Designing a minibinder for endoribonuclease YbeY

How does a small protein hold a surface where greasy side chains lie among charged ones? Covering the former is favorable, but stripping water from the latter has a cost. This site on the bacterial endoribonuclease YbeY mixes both across its strands, helices and loops.

Target sequence: MTVEPQADEAGIQTEIAVLSDLWDGLPEAEEIVRRAVDAVVARDDMTIPPDAELSVALADDAMVQRLNREYRAKDKPTNVLSFPAAHGPLLGDVVVAYETLVSEAGEEGLAPADHLTHLTIHGLLHLLGYDHETEAEAVAMEAMETSILAGLGIADPHATGRMMPDGPHARP

Starting binder: MRRRRYSQEEMERLLDVAIEFYDFAKERGRLRAPGSLIRILMIAMEIYDQGGYPSSEEIFRELVEYFER

Co-folded model of the target and the binder:
């Protein structure tokens, strides 16, 4: 039996896979993810493909480290990975590492819920075509992230250059 | 039936099968980017649960059938 997603309107149909028991430490994680997705969808300047779907994996460092090794040639955990889908309606996958999420939140004095919100928005924006490979791209993407987070009452993660999530890990 | 919890060994095995299938599909041109890996894993988990805990080879064959339709 599956728990049905509670999408507000025609938006992004988000499936959430809880792949580690560690997420018992943040029991509202599914609601946090859905609220973050809804905030992106609510923007007037955002183009969302019709019938768009998203997969979010609430994972651990071991899984993310493995995926990073397999597909990015790095053998270390990272906070979030995005894997674009080849063809719609699925935008792709966002994979979040619990231990790194909590560690970064603690180091920066942030609530884990706020950090999860930011990582979800970041991963989704990558799947929607935003990037930060150039200075101009980074400025545009950071401005959008800051604006969405401000609407949710969350402090600007880019004020000191900290909390720069990793970019997409898929090869073009 | 309630949400299943998988042991670390079960999850590692299911992830192994999903990665193997993802790479297989990519080499054959069925997947162009890794953005379907979590969906493949979720389907592998369903096959595992509904099939009476089949072997990794059986799960892989079911994945091939599922995605060749």
């Amino acid at each position: 039996m599956t728990v049905e997603p509670q999408a507000d309107e025609a938006g992004i149909q988000t499936e959430i896979a809880v792949l580690s028991d560690l997420w018992d430490g943040l029991p509202e994680a599914e609601e946090i993810v859905r609220r973050a997705v809804d905030a992106v969808v609510a923007r007037d300047d955002m183009t969302i493909p019709p019938d768009a779907e998203l997969s979010v994996a609430l994972a651990d460092d071991a899984m993310v480290q493995r995926l990073n090794r397999e597909y990015r040639a790095k053998d270390k955990p990272t906070n979030v990975l995005s894997f674009p889908a080849a063809h719609g309606p699925l935008l792709g996958d966002v994979v979040v590492a619990y231990e790194t999420l909590v560690s970064e939140a603690g180091e920066e004095g942030l609530a884990p819920a706020d950090h999860l919100t930011h990582l979800t928005i970041h991963g989704l924006l990558h799947l929607l075509g935003y990037d930060h490979e150039t200075e101009a791209e980074a400025v545009a993407m950071e401005a959008m992230e800051t604006s969405i987070l401000a609407g949710l009452g969350i402090a600007d993660p880019h004020a000191t250059g900290r909390m720069m999530p990793d970019g997409p890990h898929a090869r073009p | 039936m309630r949400r299943r919890r998988y042991s670390q060994e079960e999850m590692e095995r299911l992830l192994d099968v999903a990665i193997e299938f993802y790479d297989f599909a990519k080499e054959r041109g069925r997947l162009r980017a890794p953005g379907s890996l979590i969906r493949i894993l979720m389907i592998a988990m369903e096959i595992y649960d509904q099939g009476g805990y089949p072997s990794s080879e059986e799960i892989f064959r079911e994945l091939v059938e599922y995605f060749e339709r």

All structures and outcomes here come from comparing computed models, and none is measured. Each round edits the best design so far, called the template.

Round 1 makes I19M and L37V. In the binder's first helix, I19 grazes target R66, L67 and Y71; in its second, L37 rests on target L67 and makes a backbone hydrogen bond to D93. Do you think the target ends up bound more firmly?

Result: Yes, more firmly, by prediction, and both edits enter the template. M19 lies against target R66, E70 and Y71, while V37 trades the old leucine's contacts for target Y71. Methionine's reach may help, though neither edit is tested alone.

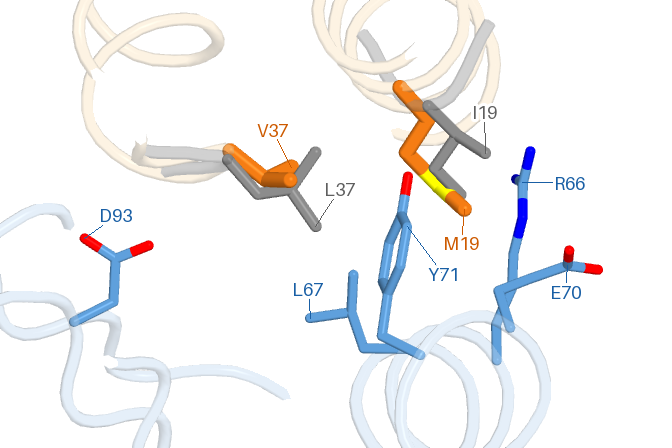
I19M and L37V, with old side chains gray, new ones orange, and target R66, L67, E70, Y71 and D93 blue. Only one of the repeated predictions is pictured each time, with dashes for its possible hydrogen bonds; some don't hold up in repeat predictions, and the text doesn't count them.

Round 2 tries L15Y and L41G. Binder L15 sits against target M63 and R66, and binder L41 against target L19. Would this tighten or loosen the grip?

Result: Loosen it greatly, the model predicts. No reliable pose emerges, so we can only infer that tyrosine crowds its neighbors or that glycine leaves a hole and weakens the helix.

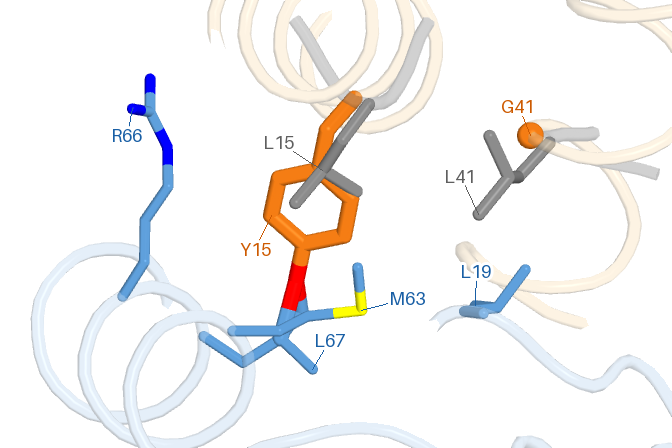
L15Y and L41G beside target L19, M63, R66 and L67.

Round 3 brings R5H and R39E. Binder R5, in the opening loop, forms salt bridges with target D21 and D24. Second-helix R39 pairs with target E53, hydrogen-bonds to S55 and touches L90. Would this variant lose grip?

Result: Yes, its predicted grip loosens. H5 hydrogen-bonds to target D21 and E39 skims target L90, but the salt bridges vanish, probably explaining the loss.

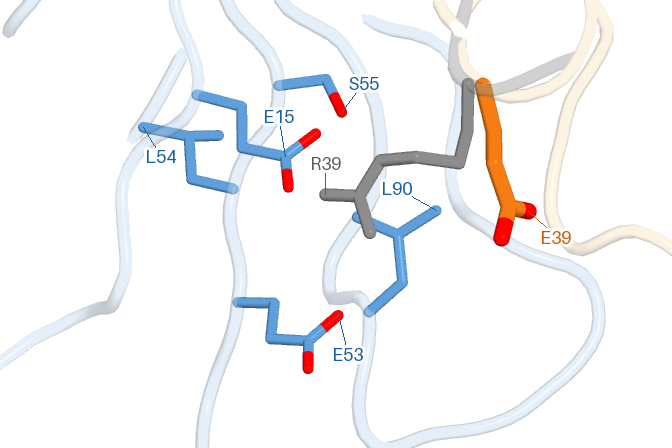
R39E near target E53, S55 and L90.

Round 4 makes V37A and I38K. Binder V37 touches target Y71, while its neighbor I38 nestles against target strand residues A57, D93 and V95, with a backbone hydrogen bond to D93. Is the target held more firmly?

Result: No, far less firmly in the prediction, with no trustworthy pose. Burying lysine's charge against alanine and valine may be costly, as may shrinking binder position 37.

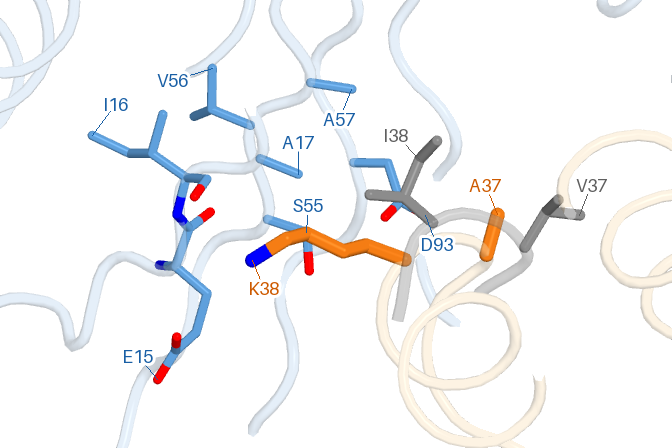
I38K and V37A with target S55, A57 and D93.

Round 5 tries R5A and R39Y, replacing the arginines paired with target D21 and D24 and with E53, respectively. Does the grip tighten or loosen?

Result: It is predicted to loosen sharply. A5 only brushes target D21, and Y39 keeps just the contact with target L90. Nonpolar contact apparently cannot replace the charge pairs.

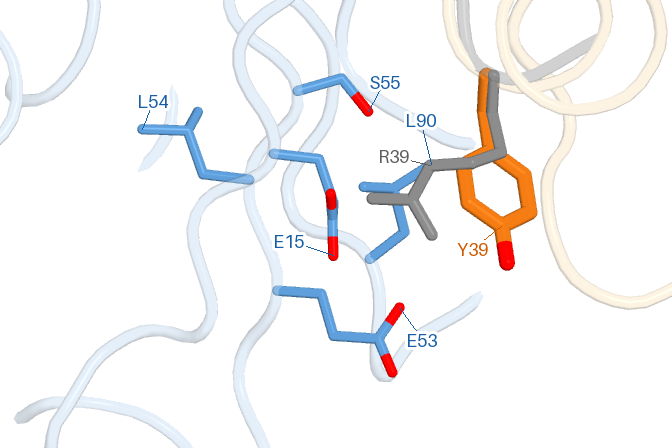
R39Y beside target E53, S55 and L90.

Round 6 pairs R3W with I38T. Binder loop residue R3 has no steady partner, and I38 meets target A57, D93 and V95. Would the variant lose its hold?

Result: Yes, the modelled hold weakens. W3 reaches target A17. T38 keeps the backbone bond, adds a hydrogen bond to target D93 and touches S55, but leaves V95. The added bond may not repay the lost nonpolar contact.

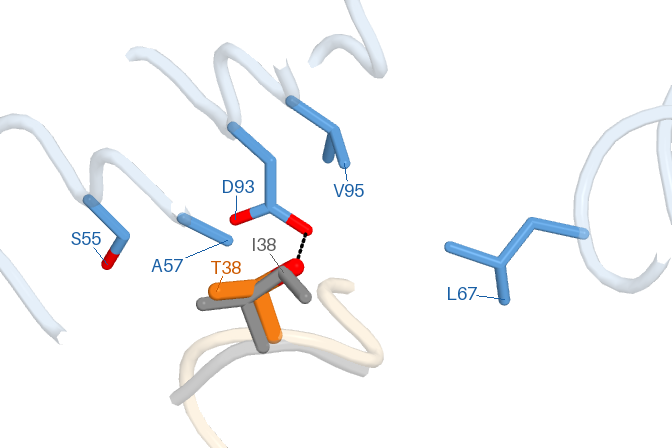
I38T among target S55, A57, D93 and V95.

Round 7 makes D16E and I38E. First-helix D16 forms a salt bridge with target R66, and binder I38 lies against target A57, D93 and V95. Would you expect firmer binding?

Result: No, predicted binding is far weaker, and the pose is uncertain. Glutamate buried beside target D93 seems a likelier cause than the longer acid at binder position 16.

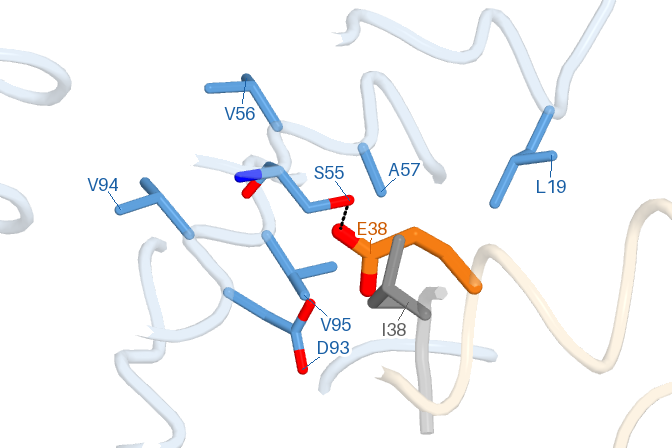
I38E near target A57, D93 and V95.

Round 8 tries R5K and M11K. Binder R5 pairs with target D21 and D24, and first-helix M11 covers target L19 and M63. Tighter or looser?

Result: Looser, as computed. K5 preserves both salt bridges, whereas K11 exchanges its nonpolar contacts for a hydrogen bond to the backbone of target L19. That suggests the methionine is the greater loss.

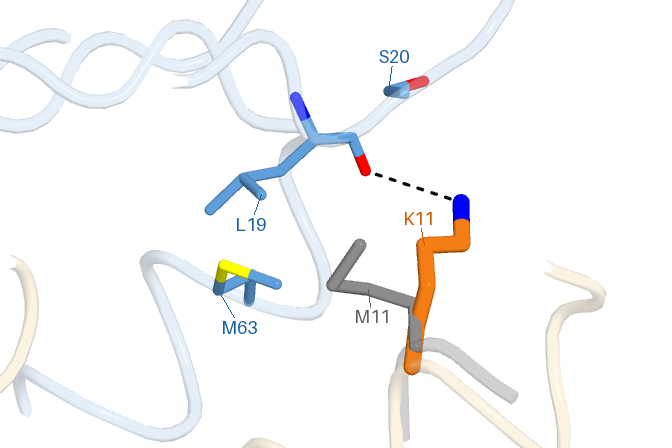
M11K with target L19, S20 and M63.

Round 9 combines L15F and I38R. The leucine touches target M63 and R66, the isoleucine target A57, D93 and V95. Would this variant lose grip?

Result: Yes, its predicted grip loosens greatly, leaving no dependable pose. Arginine could in principle pair with target D93, but either new side chain may be too bulky.

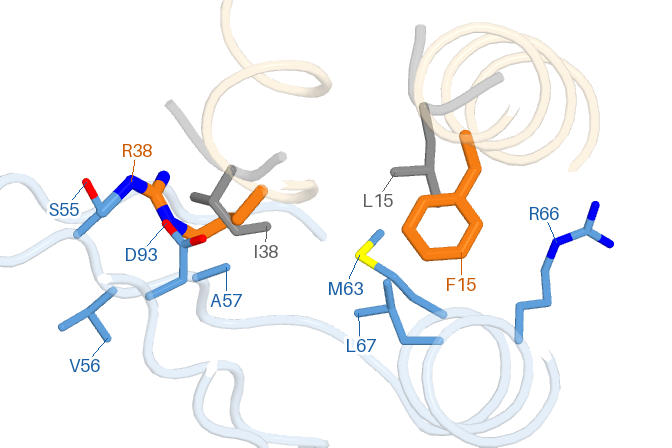
I38R and L15F beside target A57, M63, R66 and D93.

Round 10 makes R5L and M45F. Binder R5 bridges to target D21 and D24, and second-helix M45 leans on target L19. Is the target bound more firmly than by the template?

Result: No, much less firmly, the model says. F45 still meets target L19, but L5 has no steady partner, which points toward the missing salt bridges.

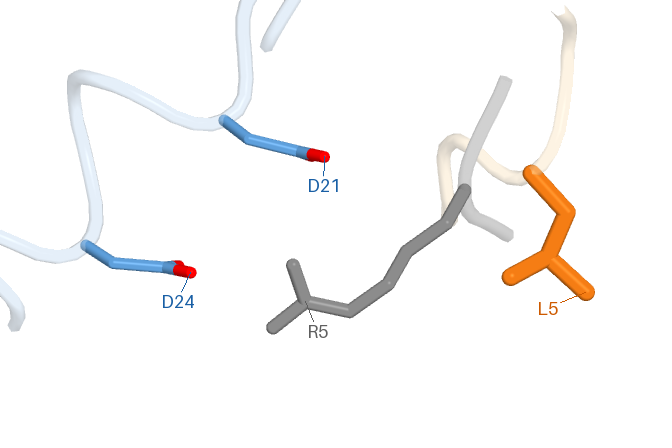
R5L near target D21 and D24.

Round 11 tries Y6F and Y22E. Binder loop residue Y6 grazes target D21, and first-helix Y22 rests against target Y71. Would these tighten or loosen the hold?

Result: Loosen it, by prediction. F6 makes no steady contact, while E22 still touches target Y71 and adds a hydrogen bond to it. The contacts do not readily explain the decline.

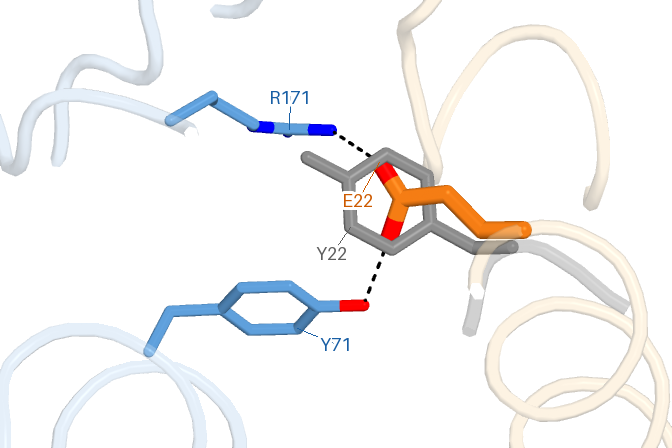
Y22E with target Y71 and R171.

Round 12 brings M19V and M45V. Binder M19 spans target R66, E70 and Y71, and binder M45 touches target L19. Would the grip slip?

Result: Yes, the computed grip is far looser. V19 scarcely reaches those partners, and V45 has no steady contact. Binder L41 also shifts from target L19 to M63, and binder I38 loses its backbone bond. Valine is probably too short, and it is less comfortable in helices.

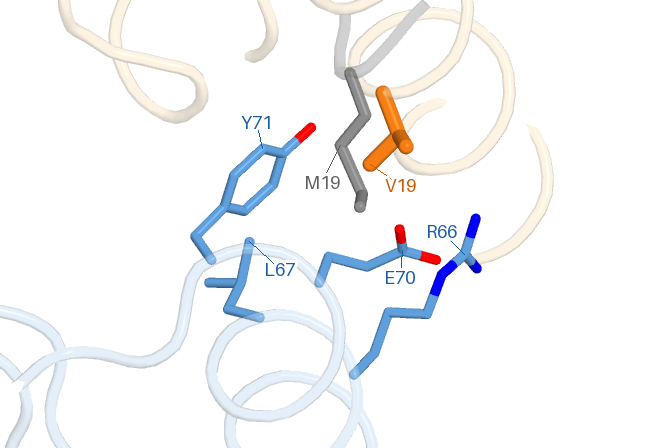
M19V beside target R66, E70 and Y71.

Round 13 makes G35M and I38K. Binder loop residue G35 skims target P84, A85 and A86, while I38 sits on target A57, D93 and V95. Does binding become firmer?

Result: No, it is predicted to be far weaker, without a credible pose. Sharing I38K with round 4 makes lysine the suspect, though it is not isolated in either.

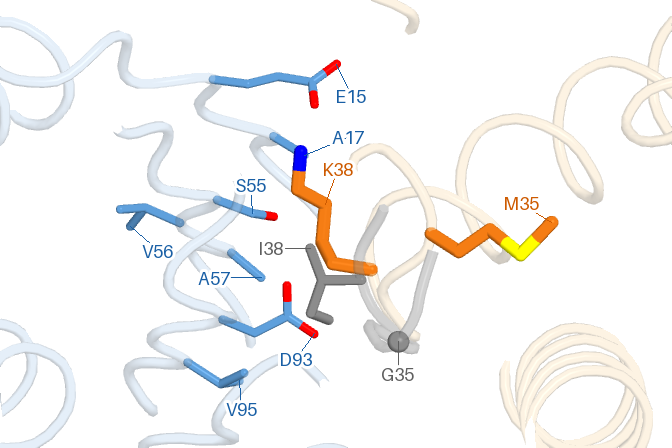
I38K and G35M with target A57, D93 and V95.

Round 14 tries R3V and D23E. Binder R3 lacks a steady partner, and first-helix D23 hydrogen-bonds to target Y71. Will the grip tighten or loosen?

Result: It loosens in the model. V3 remains unengaged and E23 keeps the bond, but binder I38 loses its backbone bond to target D93. A subtle shift in seating is possible, though the cause is unclear.

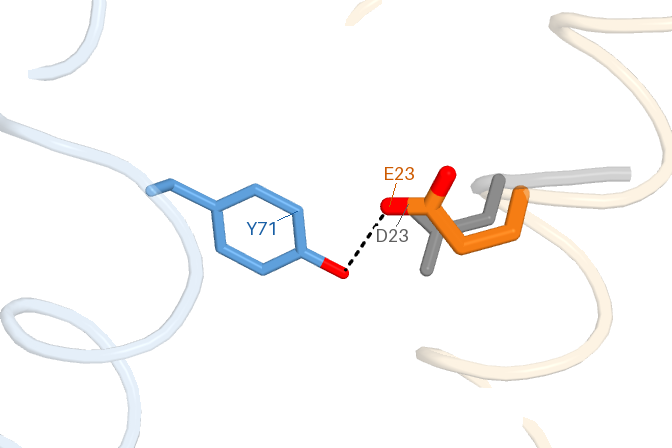
D23E next to target Y71.

Round 15 makes P34G and S36T in the loop before the binder's second helix. P34 has no steady contact, and S36 hydrogen-bonds to target D93. Would this variant lose grip?

Result: No, its predicted grip tightens, and both edits join the template. T36 keeps the bond while settling against target A85, L90 and D93, and G34 brushes target L90. Binder M42 also gains target I16. Threonine's extra methyl may fill space while glycine lets the loop adjust.

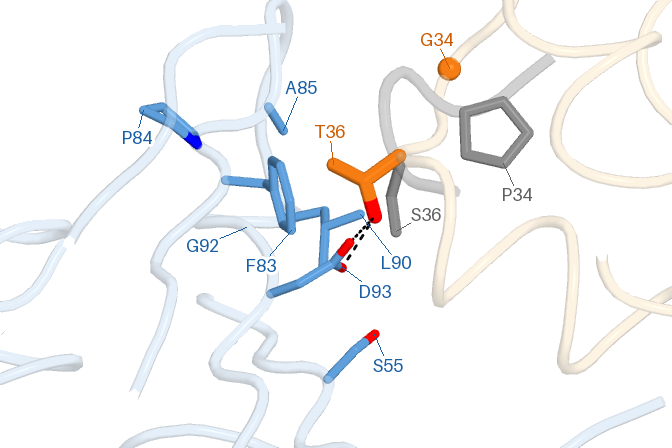
S36T and P34G among target A85, L90 and D93.

Round 16 pairs A33P with R39E. Binder loop residue A33 has no steady partner, and R39 engages target E53, S55 and L90. Do you expect a firmer hold than the template's?

Result: No, the predicted hold is far weaker. P33 meets target H87, but E39 retains only target L90. An acid facing target E53 probably turns attraction into repulsion.

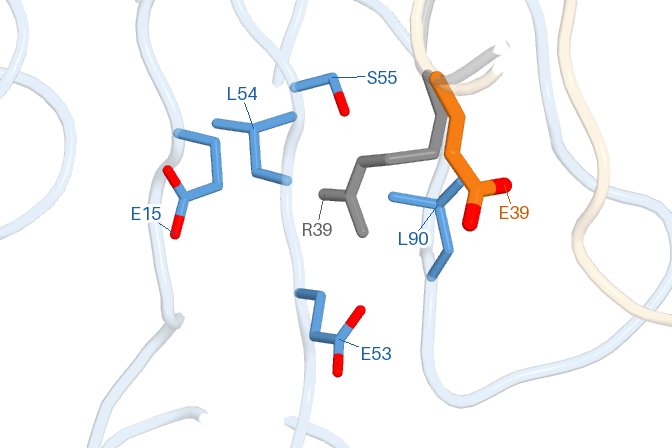
R39E with target E15, E53, S55 and L90.

Round 17 tries R3F and R39E. In this template, binder R3 touches target V18 and forms a salt bridge with E30, while binder R39 engages target E53, S55 and L90. Would the grip tighten or loosen?

Result: Loosen, by prediction. F3 meets target A17, and E39 keeps only target L90. The two lost salt bridges are a plausible cause.

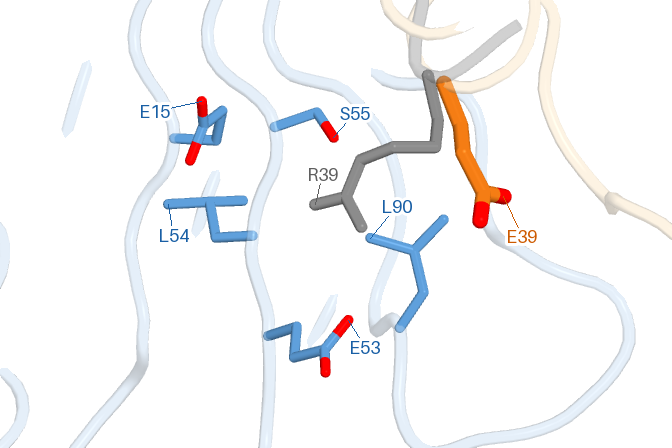
R39E alongside target E53, L54, S55 and L90.

The best design is therefore the round 15 template, carrying I19M, P34G, S36T and L37V. It is predicted to bind far better than the start, with a confidently modelled interface.

Final binder: MRRRRYSQEEMERLLDVAMEFYDFAKERGRLRAGGTVIRILMIAMEIYDQGGYPSSEEIFRELVEYFER

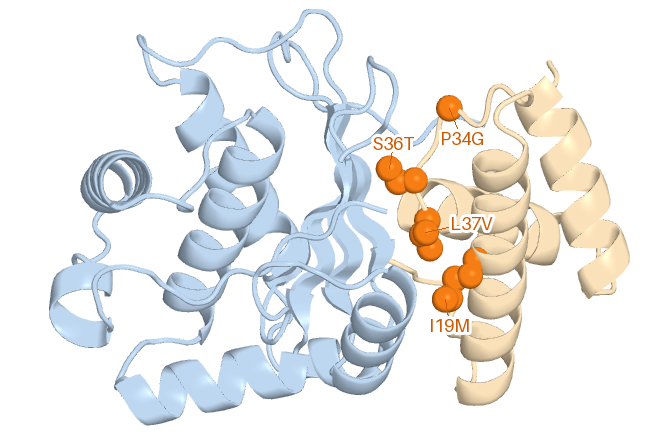
The final complex, with the target pale blue, the binder pale orange and side chains changed from the start as orange spheres.

So what does this target want? The predictions favor a nonpolar center, with binder I38 against target A57 and V95, binder M11, L41 and M45 around target L19, and binder L15 on target M63. They favor a long, flexible side chain at binder position 19, joining Y22 and V37 around target Y71, and a loop carrying G34 and T36, whose threonine both touches and hydrogen-bonds to target D93.

Around that center, they favor positive charges facing the target's acids: binder R5 toward D21 and D24, binder R39 toward E53, and perhaps binder R3 toward E30. Since the edits come in pairs, individual credit remains an inference, but the predictions argue against charge at binder positions 11 and 38, an acid at 39, losing the positive charge at 5, and enlarging L15 or shortening the side chains at 19, 41 and 45.